The target is a DUF7344 domain-containing protein from Natrialbaceae.

Target sequence: MVFRCIWDMLDEIMAALANGHRRQLLVALLEHNPQEAVQTPEGVRVDGEQLANLQVEMYHNHLPRLEEAGFITWDREQHVVERGPQFEQIKPVLEVFEENANELPVDWP

Starting nanobody, numbered sequentially along the chain: QLQLVESGGGLVQAGGSMRLSCAASRNLDDYSMGWHRQAPGKQRELVAKIEDDRTLYADSVKGRFTISRDNTKNTVYLQMNSLKVEDTAVYYCAAVDKKTFESYWGQGTQVTVSS

Here is the predicted structure of the unmutated complex.
């Protein structure tokens, strides 16, 4: 049994937000649940090598990290992610950033 | 290459029903099939998926929409009931190869729900 204090959750939230792919997915989950595990923007052509590299990054780095923190639940067979059991902990932070997006760097989320 | 053609969209009154079809150029066994939608000014969102008779639905459509497939016709369906104005969007059929994760998309069919 692992005991965790309140300060560990904030560190996990900030760590989750320290990457663009993770931010984009978490913000998407704020609006709609569930989400595709790997998303290709509509109207943007992504060649097969770029898509394969993104899939590797998502599957081997980002999704496992978010799932371990409890922010998502990842259905590997359906290739979707859902809001996880700890999503309510990161949700207020995401909302503050979204409400103030015009004050953030241009690459937010 | 897999080709997907949607049909069945159009204008419908709120509370009504509509069925979308997606005809595929190949057998569906190697693919995870799904429907997505995009409303004006919004990002495209997942609506429903079907793989090996397992289905998954977006929270916004659970209990109102049903995805199904007919492998003898290489066709996927989306039955939409209790339609709301918020369901107004272009609906896209999508397929994802189970092994390569390559995705294939149709050109979309417009669904407009009027109040």
């Amino acid at each position: 049994m692992v005991f965790r204090c309140i300060w560990d959750m904030l560190d996990e939230i900030m760590a989750a937000l320290a990457n663009g792919h993770r931010r984009q997915l978490l913000v998407a989950l704020l609006e709609h649940n569930p989400q595709e595990a790997v998303q290709t923007p509509e109207g943007v052509r992504v060649d097969g090598e770029q898509l394969a590299n993104l899939q590797v990054e998502m599957y081997h780095n980002h999704l496992p990290r978010l799932e371990e923190a409890g922010f998502i639940t990842w259905d590997r067979e359906q290739h979707v992610v859902e809001r996880g059991p700890q999503f309510e902990q990161i949700k207020p932070v995401l909302e503050v950033f979204e409400e103030n997006a015009n004050e953030l760097p241009v690459d937010w989320p | 290459q897999l080709q997907l053609v949607e049909s069945g969209g159009g204008l419908v009154q709120a509370g009504g029903s509509m069925r979308l079809s997606c005809a595929a150029s190949r057998n569906l066994d190697d693919y995870s099939m799904g429907w997505h939608r995009q409303a004006p000014g919004k990002q495209r969102e997942l609506v429903a998926k079907i793989e090996d008779d397992r289905t998954l639905y977006a929270d916004s459509v659970k209990g109102r929409f049903t995805i199904s497939r007919d492998n003898t016709k290489n066709t996927v369906y989306l039955q939409m009931n209790s339609l709301k104005v918020e369901d107004t969007a272009v609906y896209y059929c999508a397929a994802v190869d189970k092994k390569t994760f390559e995705s294939y998309w149709g050109q979309g069919t417009q669904v407009t729900v009027s109040s």

None of these binders has been made or assayed, so all structures and binding effects are predictions.

The first round makes the swap p.Arg54Lys in the nanobody's CDR2, and predicted binding is unchanged. Arginine lies against the target's Glu77 and forms a salt bridge with it. Lysine does both too, which suggests that either long, positive side chain serves here. The starting design remains the parent, the best design so far.

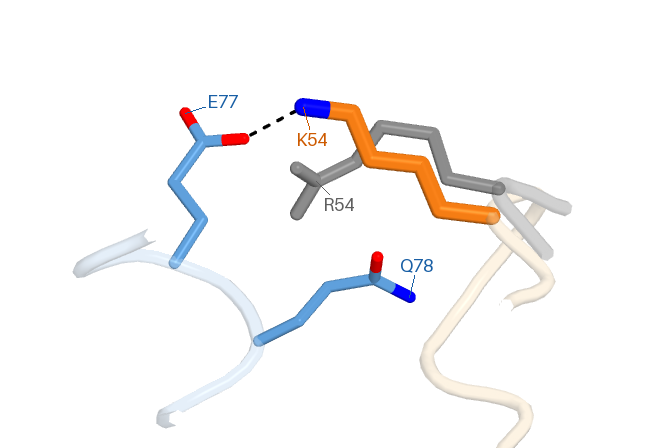
The p.Arg54Lys swap beside target Glu77 and Gln78, with the old side chain gray, the new one orange and target residues blue. Throughout, dashed lines are the polar contacts of just the one model drawn; the description keeps to bonds found in a majority of the models.

In CDR3, p.Phe101His is predicted to be harmless. Phenylalanine rests on the target's Gln55 and His79, while the smaller, more polar histidine ring keeps only His79. Packing against Gln55 seems dispensable in this setting, and the parent stays.

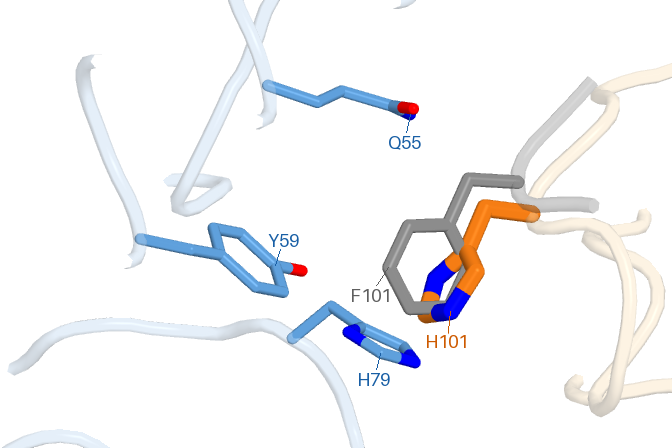
The p.Phe101His swap with target Gln55, Tyr59 and His79.

With p.Phe101Tyr, the modelled interaction is about as strong as before. Tyrosine preserves the ring's contacts with target Gln55 and His79, and its hydroxyl gains no partner. Binder Leu56 loses touch with target Gln78 at no evident cost. The swap is not kept.

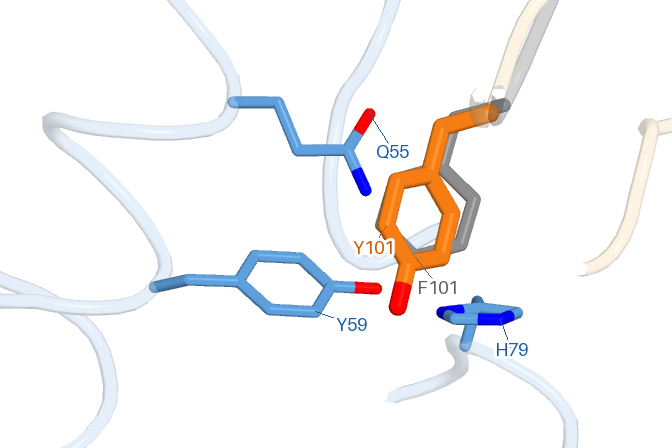
Target Gln55, Tyr59 and His79 around p.Phe101Tyr.

One position earlier, p.Thr100Asn leaves predicted binding unchanged. Neither threonine nor asparagine makes a lasting contact with the target, so exchanging these small polar residues probably has little to act on. The parent is retained.

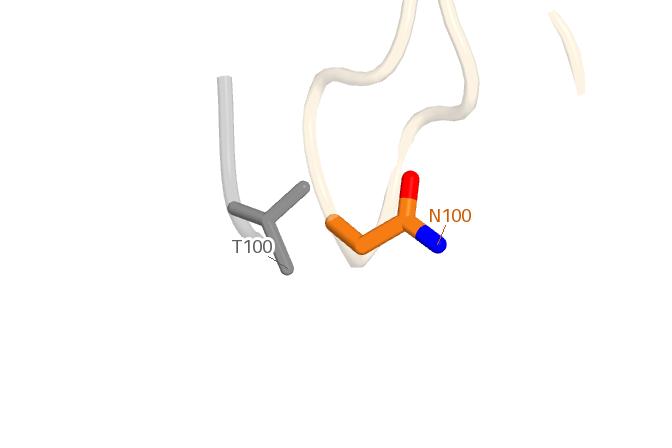
The p.Thr100Asn swap, with no target residue near enough to draw.

The next round tries p.Phe101Thr, which is predicted to be harmless. Threonine gives up the ring's packing on target Gln55 and His79 and hydrogen-bonds to Gln55 instead, while binder Arg54 stops leaning on target Glu77. The new bond may offset these losses, but the parent does not change.

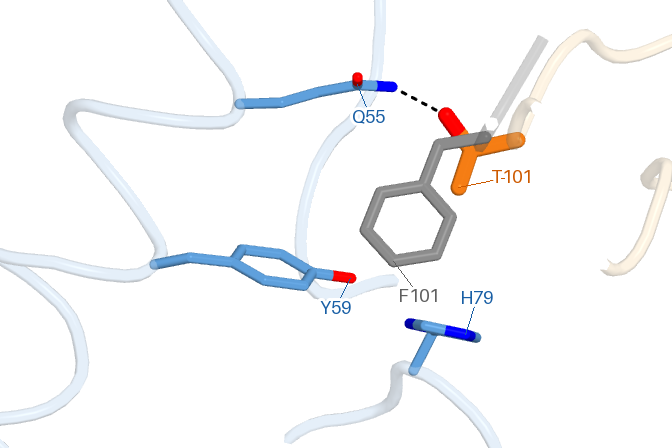
A view of p.Phe101Thr with target Gln55, Tyr59 and His79.

Back in CDR2, p.Glu51Leu is predicted to boost binding. Glutamate only grazes the target's Glu77 and Gln78, whereas leucine settles against both. The likely benefit is that a negative charge near Glu77 gives way to a nonpolar group that can cover the carbon stems of these residues. Elsewhere, binder Ser32 gains a hydrogen bond to target Gln78, and binder Leu46 meets target Val80, although the nanobody's Arg44, Arg54 and Leu56 each lose some packing. This design becomes the parent.

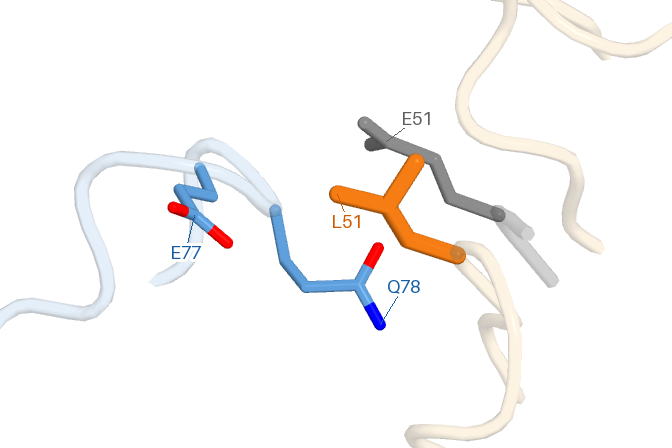
The p.Glu51Leu swap beside target Glu77 and Gln78.

On that parent, p.Arg54Phe is predicted to impair binding severely. Arg54 now forms salt bridges with both Asp75 and Glu77 of the target, which an uncharged ring cannot do. The variant has no reliable modelled placement, so blaming the lost charge pairing is an inference. Arginine stays.

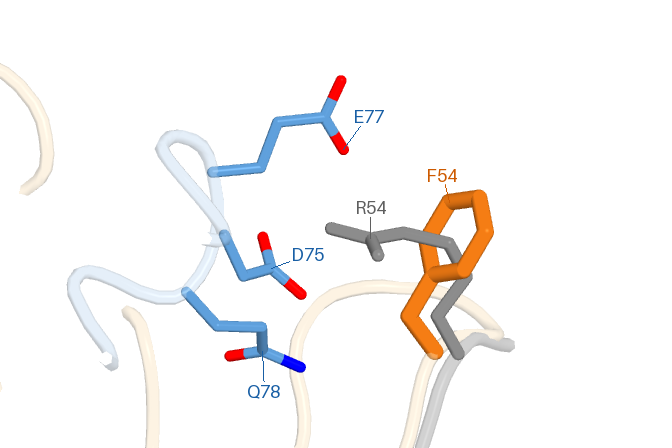
Target Asp75, Glu77 and Gln78 around p.Arg54Phe.

Predicted binding is reduced by p.Leu51Asp. In place of leucine's packing on target Glu77 and Gln78, aspartate puts a negative charge close to Glu77, where repulsion is likely. The hydrogen bond from binder Ser32 to target Gln78 also goes, as does a contact between binder Phe101 and target Tyr59. The parent keeps leucine.

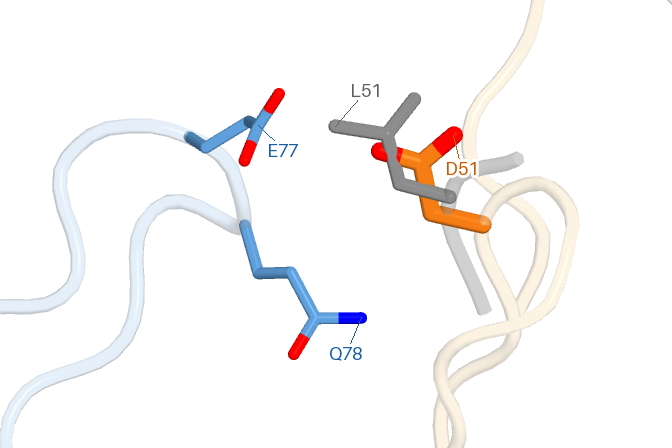
A view of p.Leu51Asp with target Glu77 and Gln78.

After p.Lys49Leu, also in CDR2, the modelled interaction gets much weaker. Lysine forms a salt bridge with target Glu36, donates a hydrogen bond to the backbone of target Gln78, and lies along that residue and Val80. Leucine could supply only nonpolar contact, and the variant cannot be docked with confidence. The charged tip therefore appears important, and the swap is dropped.

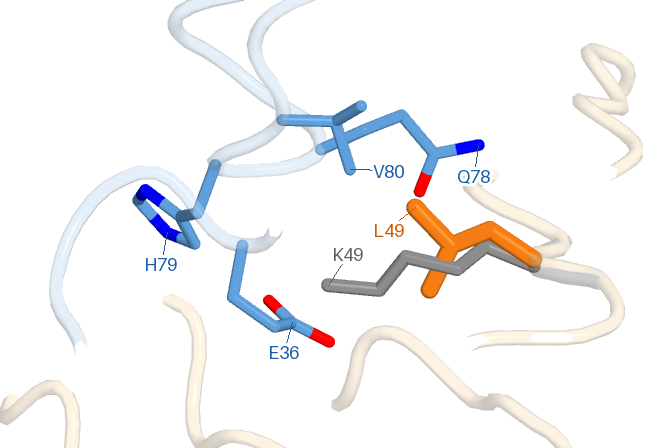
The p.Lys49Leu variant laid onto the parent's pose, with target Glu36, Gln78, His79 and Val80.

The swap p.Arg54Gly is predicted to diminish binding sharply. Glycine has no side chain to replace arginine's salt bridges with target Asp75 and Glu77, and no dependable bound arrangement emerges. Since a bulky ring fares similarly, the missing charge is a likelier cause than size alone. The parent stands.

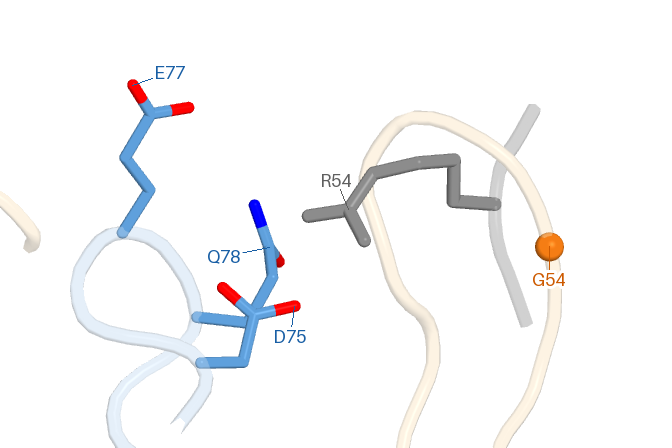
The p.Arg54Gly swap with target Asp75, Glu77 and Gln78.

Tried again with Leu51 in place, p.Phe101Tyr leaves predicted binding unchanged. Both rings sit against the target's Gln55, Tyr59 and His79, so the hydroxyl again seems to add nothing. Binder Leu46 slips away from target Val80, and phenylalanine is retained.

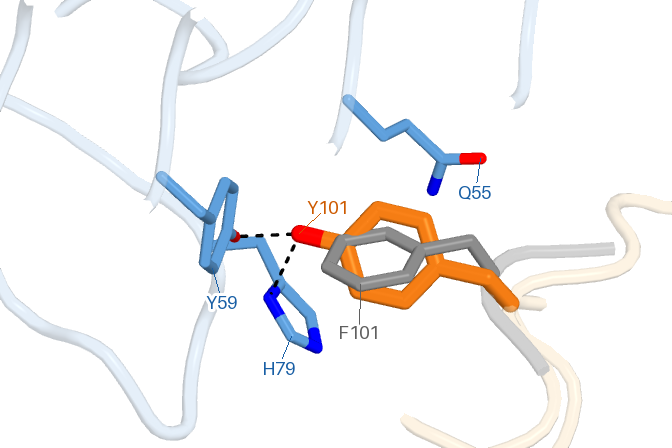
The p.Phe101Tyr swap in the Leu51 design, with target Gln55, Tyr59 and His79.

In the following round, p.Thr100Asp is predicted to be helpful. Threonine merely brushes target Gln55, while Asp100 uses its backbone to hydrogen-bond to target His79. Binder Ser32 also gains packing against target Gln78. The contacts show no partner for the new carboxylate, so its effect may be indirect, perhaps through the shape of CDR3. The new parent carries p.Glu51Leu/p.Thr100Asp.

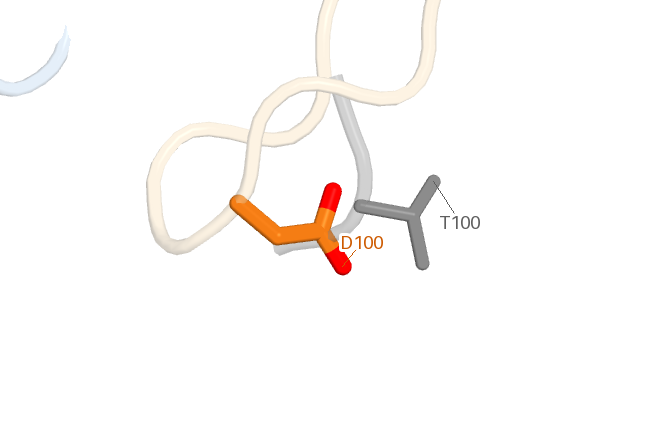
The p.Thr100Asp swap, with no target residue within drawing range.

With p.Arg54Val, the modelled interaction gets weaker. Valine makes a main-chain hydrogen bond to target Gln78 but lacks the salt bridges to Asp75 and Glu77, and binder Ser32 loses its packing on target Gln78. The drop is milder than with phenylalanine or glycine on the previous parent, yet it too points to a preference for positive charge. The swap is discarded.

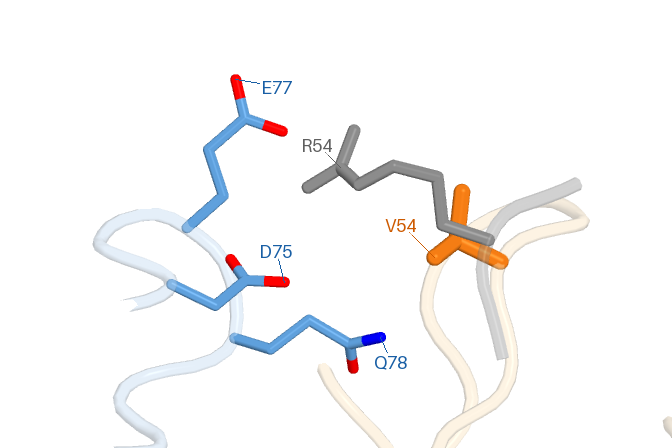
Target Asp75, Glu77 and Gln78 around p.Arg54Val.

Further along CDR2, p.Leu56Tyr is predicted to improve binding. In the parent, leucine touches only target Val80. Tyrosine keeps that contact, spreads across the target's Asp75, Gln78 and Glu82, and hydrogen-bonds to Asp75. A broad ring with a polar tip seems well suited to this mixed surface, enough to outweigh lost packing between binder Leu46 and target Val80 and between binder Lys49 and target Gln78. Tyr56 joins the parent.

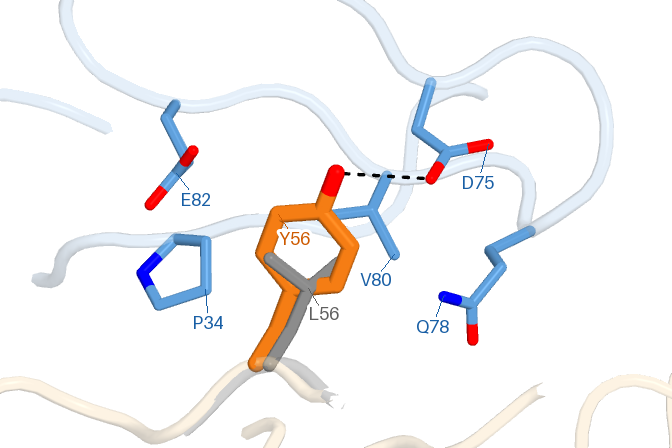
The p.Leu56Tyr swap with target Pro34, Asp75, Gln78, Val80 and Glu82.

Predicted binding holds steady with p.Phe101Leu. Phenylalanine now contacts the target's Val38, Gln55, Tyr59 and His79. Leucine keeps all but Tyr59, reaches the target's own Leu51, and bonds through its backbone to Gln55. The backbone of binder Lys98 also gains a hydrogen bond to target His79. These changes appear to balance, and the swap is not carried forward.

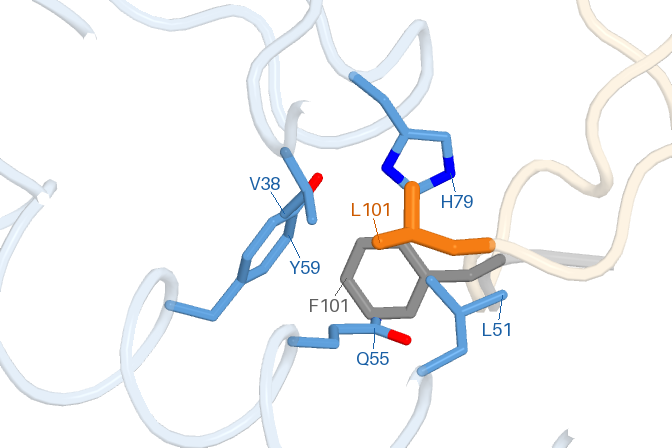
A view of p.Phe101Leu with target Val38, Leu51, Gln55, Tyr59 and His79.

In the nanobody's CDR2, p.Leu51Asn is predicted to be harmful. Like leucine, asparagine rests on target Gln78 and bonds to it through the backbone, but it replaces the packing on target Glu77 with a hydrogen bond. Nonpolar contact seems to be worth more here, perhaps because polar groups must shed water to pair. Leucine stays.

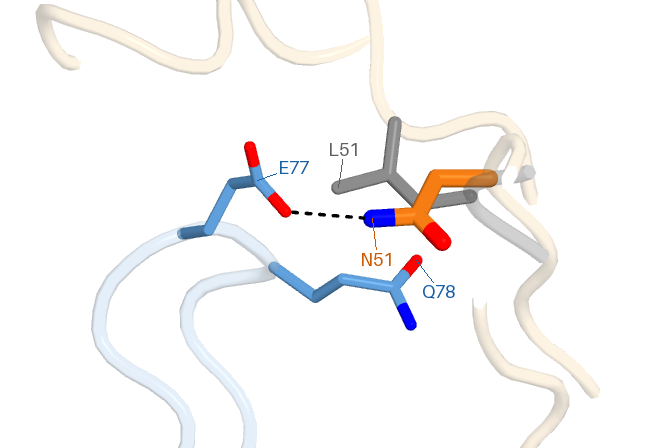
The p.Leu51Asn swap beside target Glu77 and Gln78.

With p.Leu51Phe, predicted binding is greatly reduced. The ring preserves leucine's packing and backbone bond with target Gln78 but loses Glu77, and the bond from binder Asp100 to target His79 disappears. Being nonpolar is apparently not enough, and the larger, rigid ring may shift how the nanobody sits. The parent is retained.

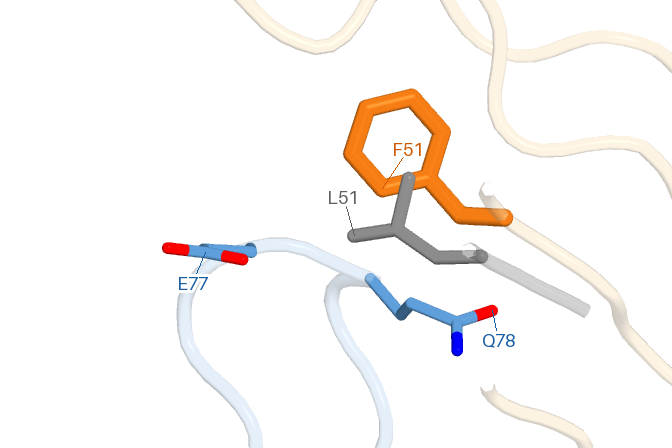
Target Glu77 and Gln78 around p.Leu51Phe.

The best design overall is p.Glu51Leu/p.Leu56Tyr/p.Thr100Asp. Its predicted binding is greatly improved over the start, although confidence in the modelled interface is only moderate.

Final sequence: QLQLVESGGGLVQAGGSMRLSCAASRNLDDYSMGWHRQAPGKQRELVAKILDDRTYYADSVKGRFTISRDNTKNTVYLQMNSLKVEDTAVYYCAAVDKKDFESYWGQGTQVTVSS

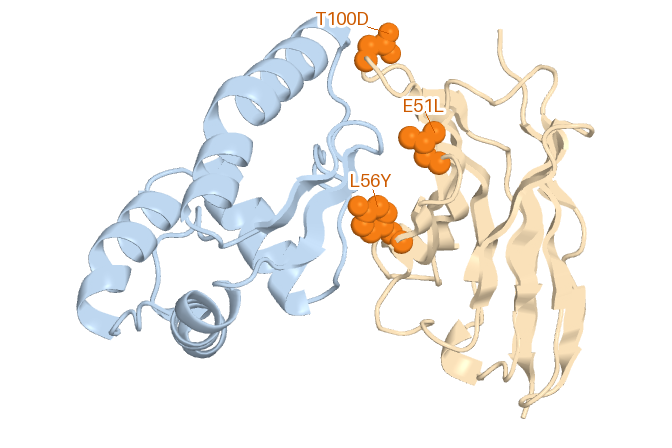
The final complex, with the target pale blue, the nanobody pale orange and the side chains that differ from the start as orange spheres.

The predictions favor a binder whose CDR2 engages the target from Asp75 to Glu82. They favor a positive side chain at binder position 54 facing target Asp75 and Glu77, with lysine matching arginine in the starting design, and a lysine at 49 reaching target Glu36 and the Gln78 backbone. Binder position 51 does best with a medium-sized aliphatic residue, leucine, and position 56 with a tyrosine that both packs and hydrogen-bonds.

In CDR3, aspartate is preferred at 100, where the backbone meets target His79. Position 101 is tolerant, accepting histidine, tyrosine, threonine or leucine without a clear gain. The framework also takes part, with binder His36, Gln38, Glu45 and Asp59 hydrogen-bonding to target Glu36, Glu42, His32 and Asn33 respectively, though no round tests their importance.

The predictions argue against uncharged replacements for binder Lys49 or Arg54, and against an acidic, small polar or bulky aromatic side chain at position 51.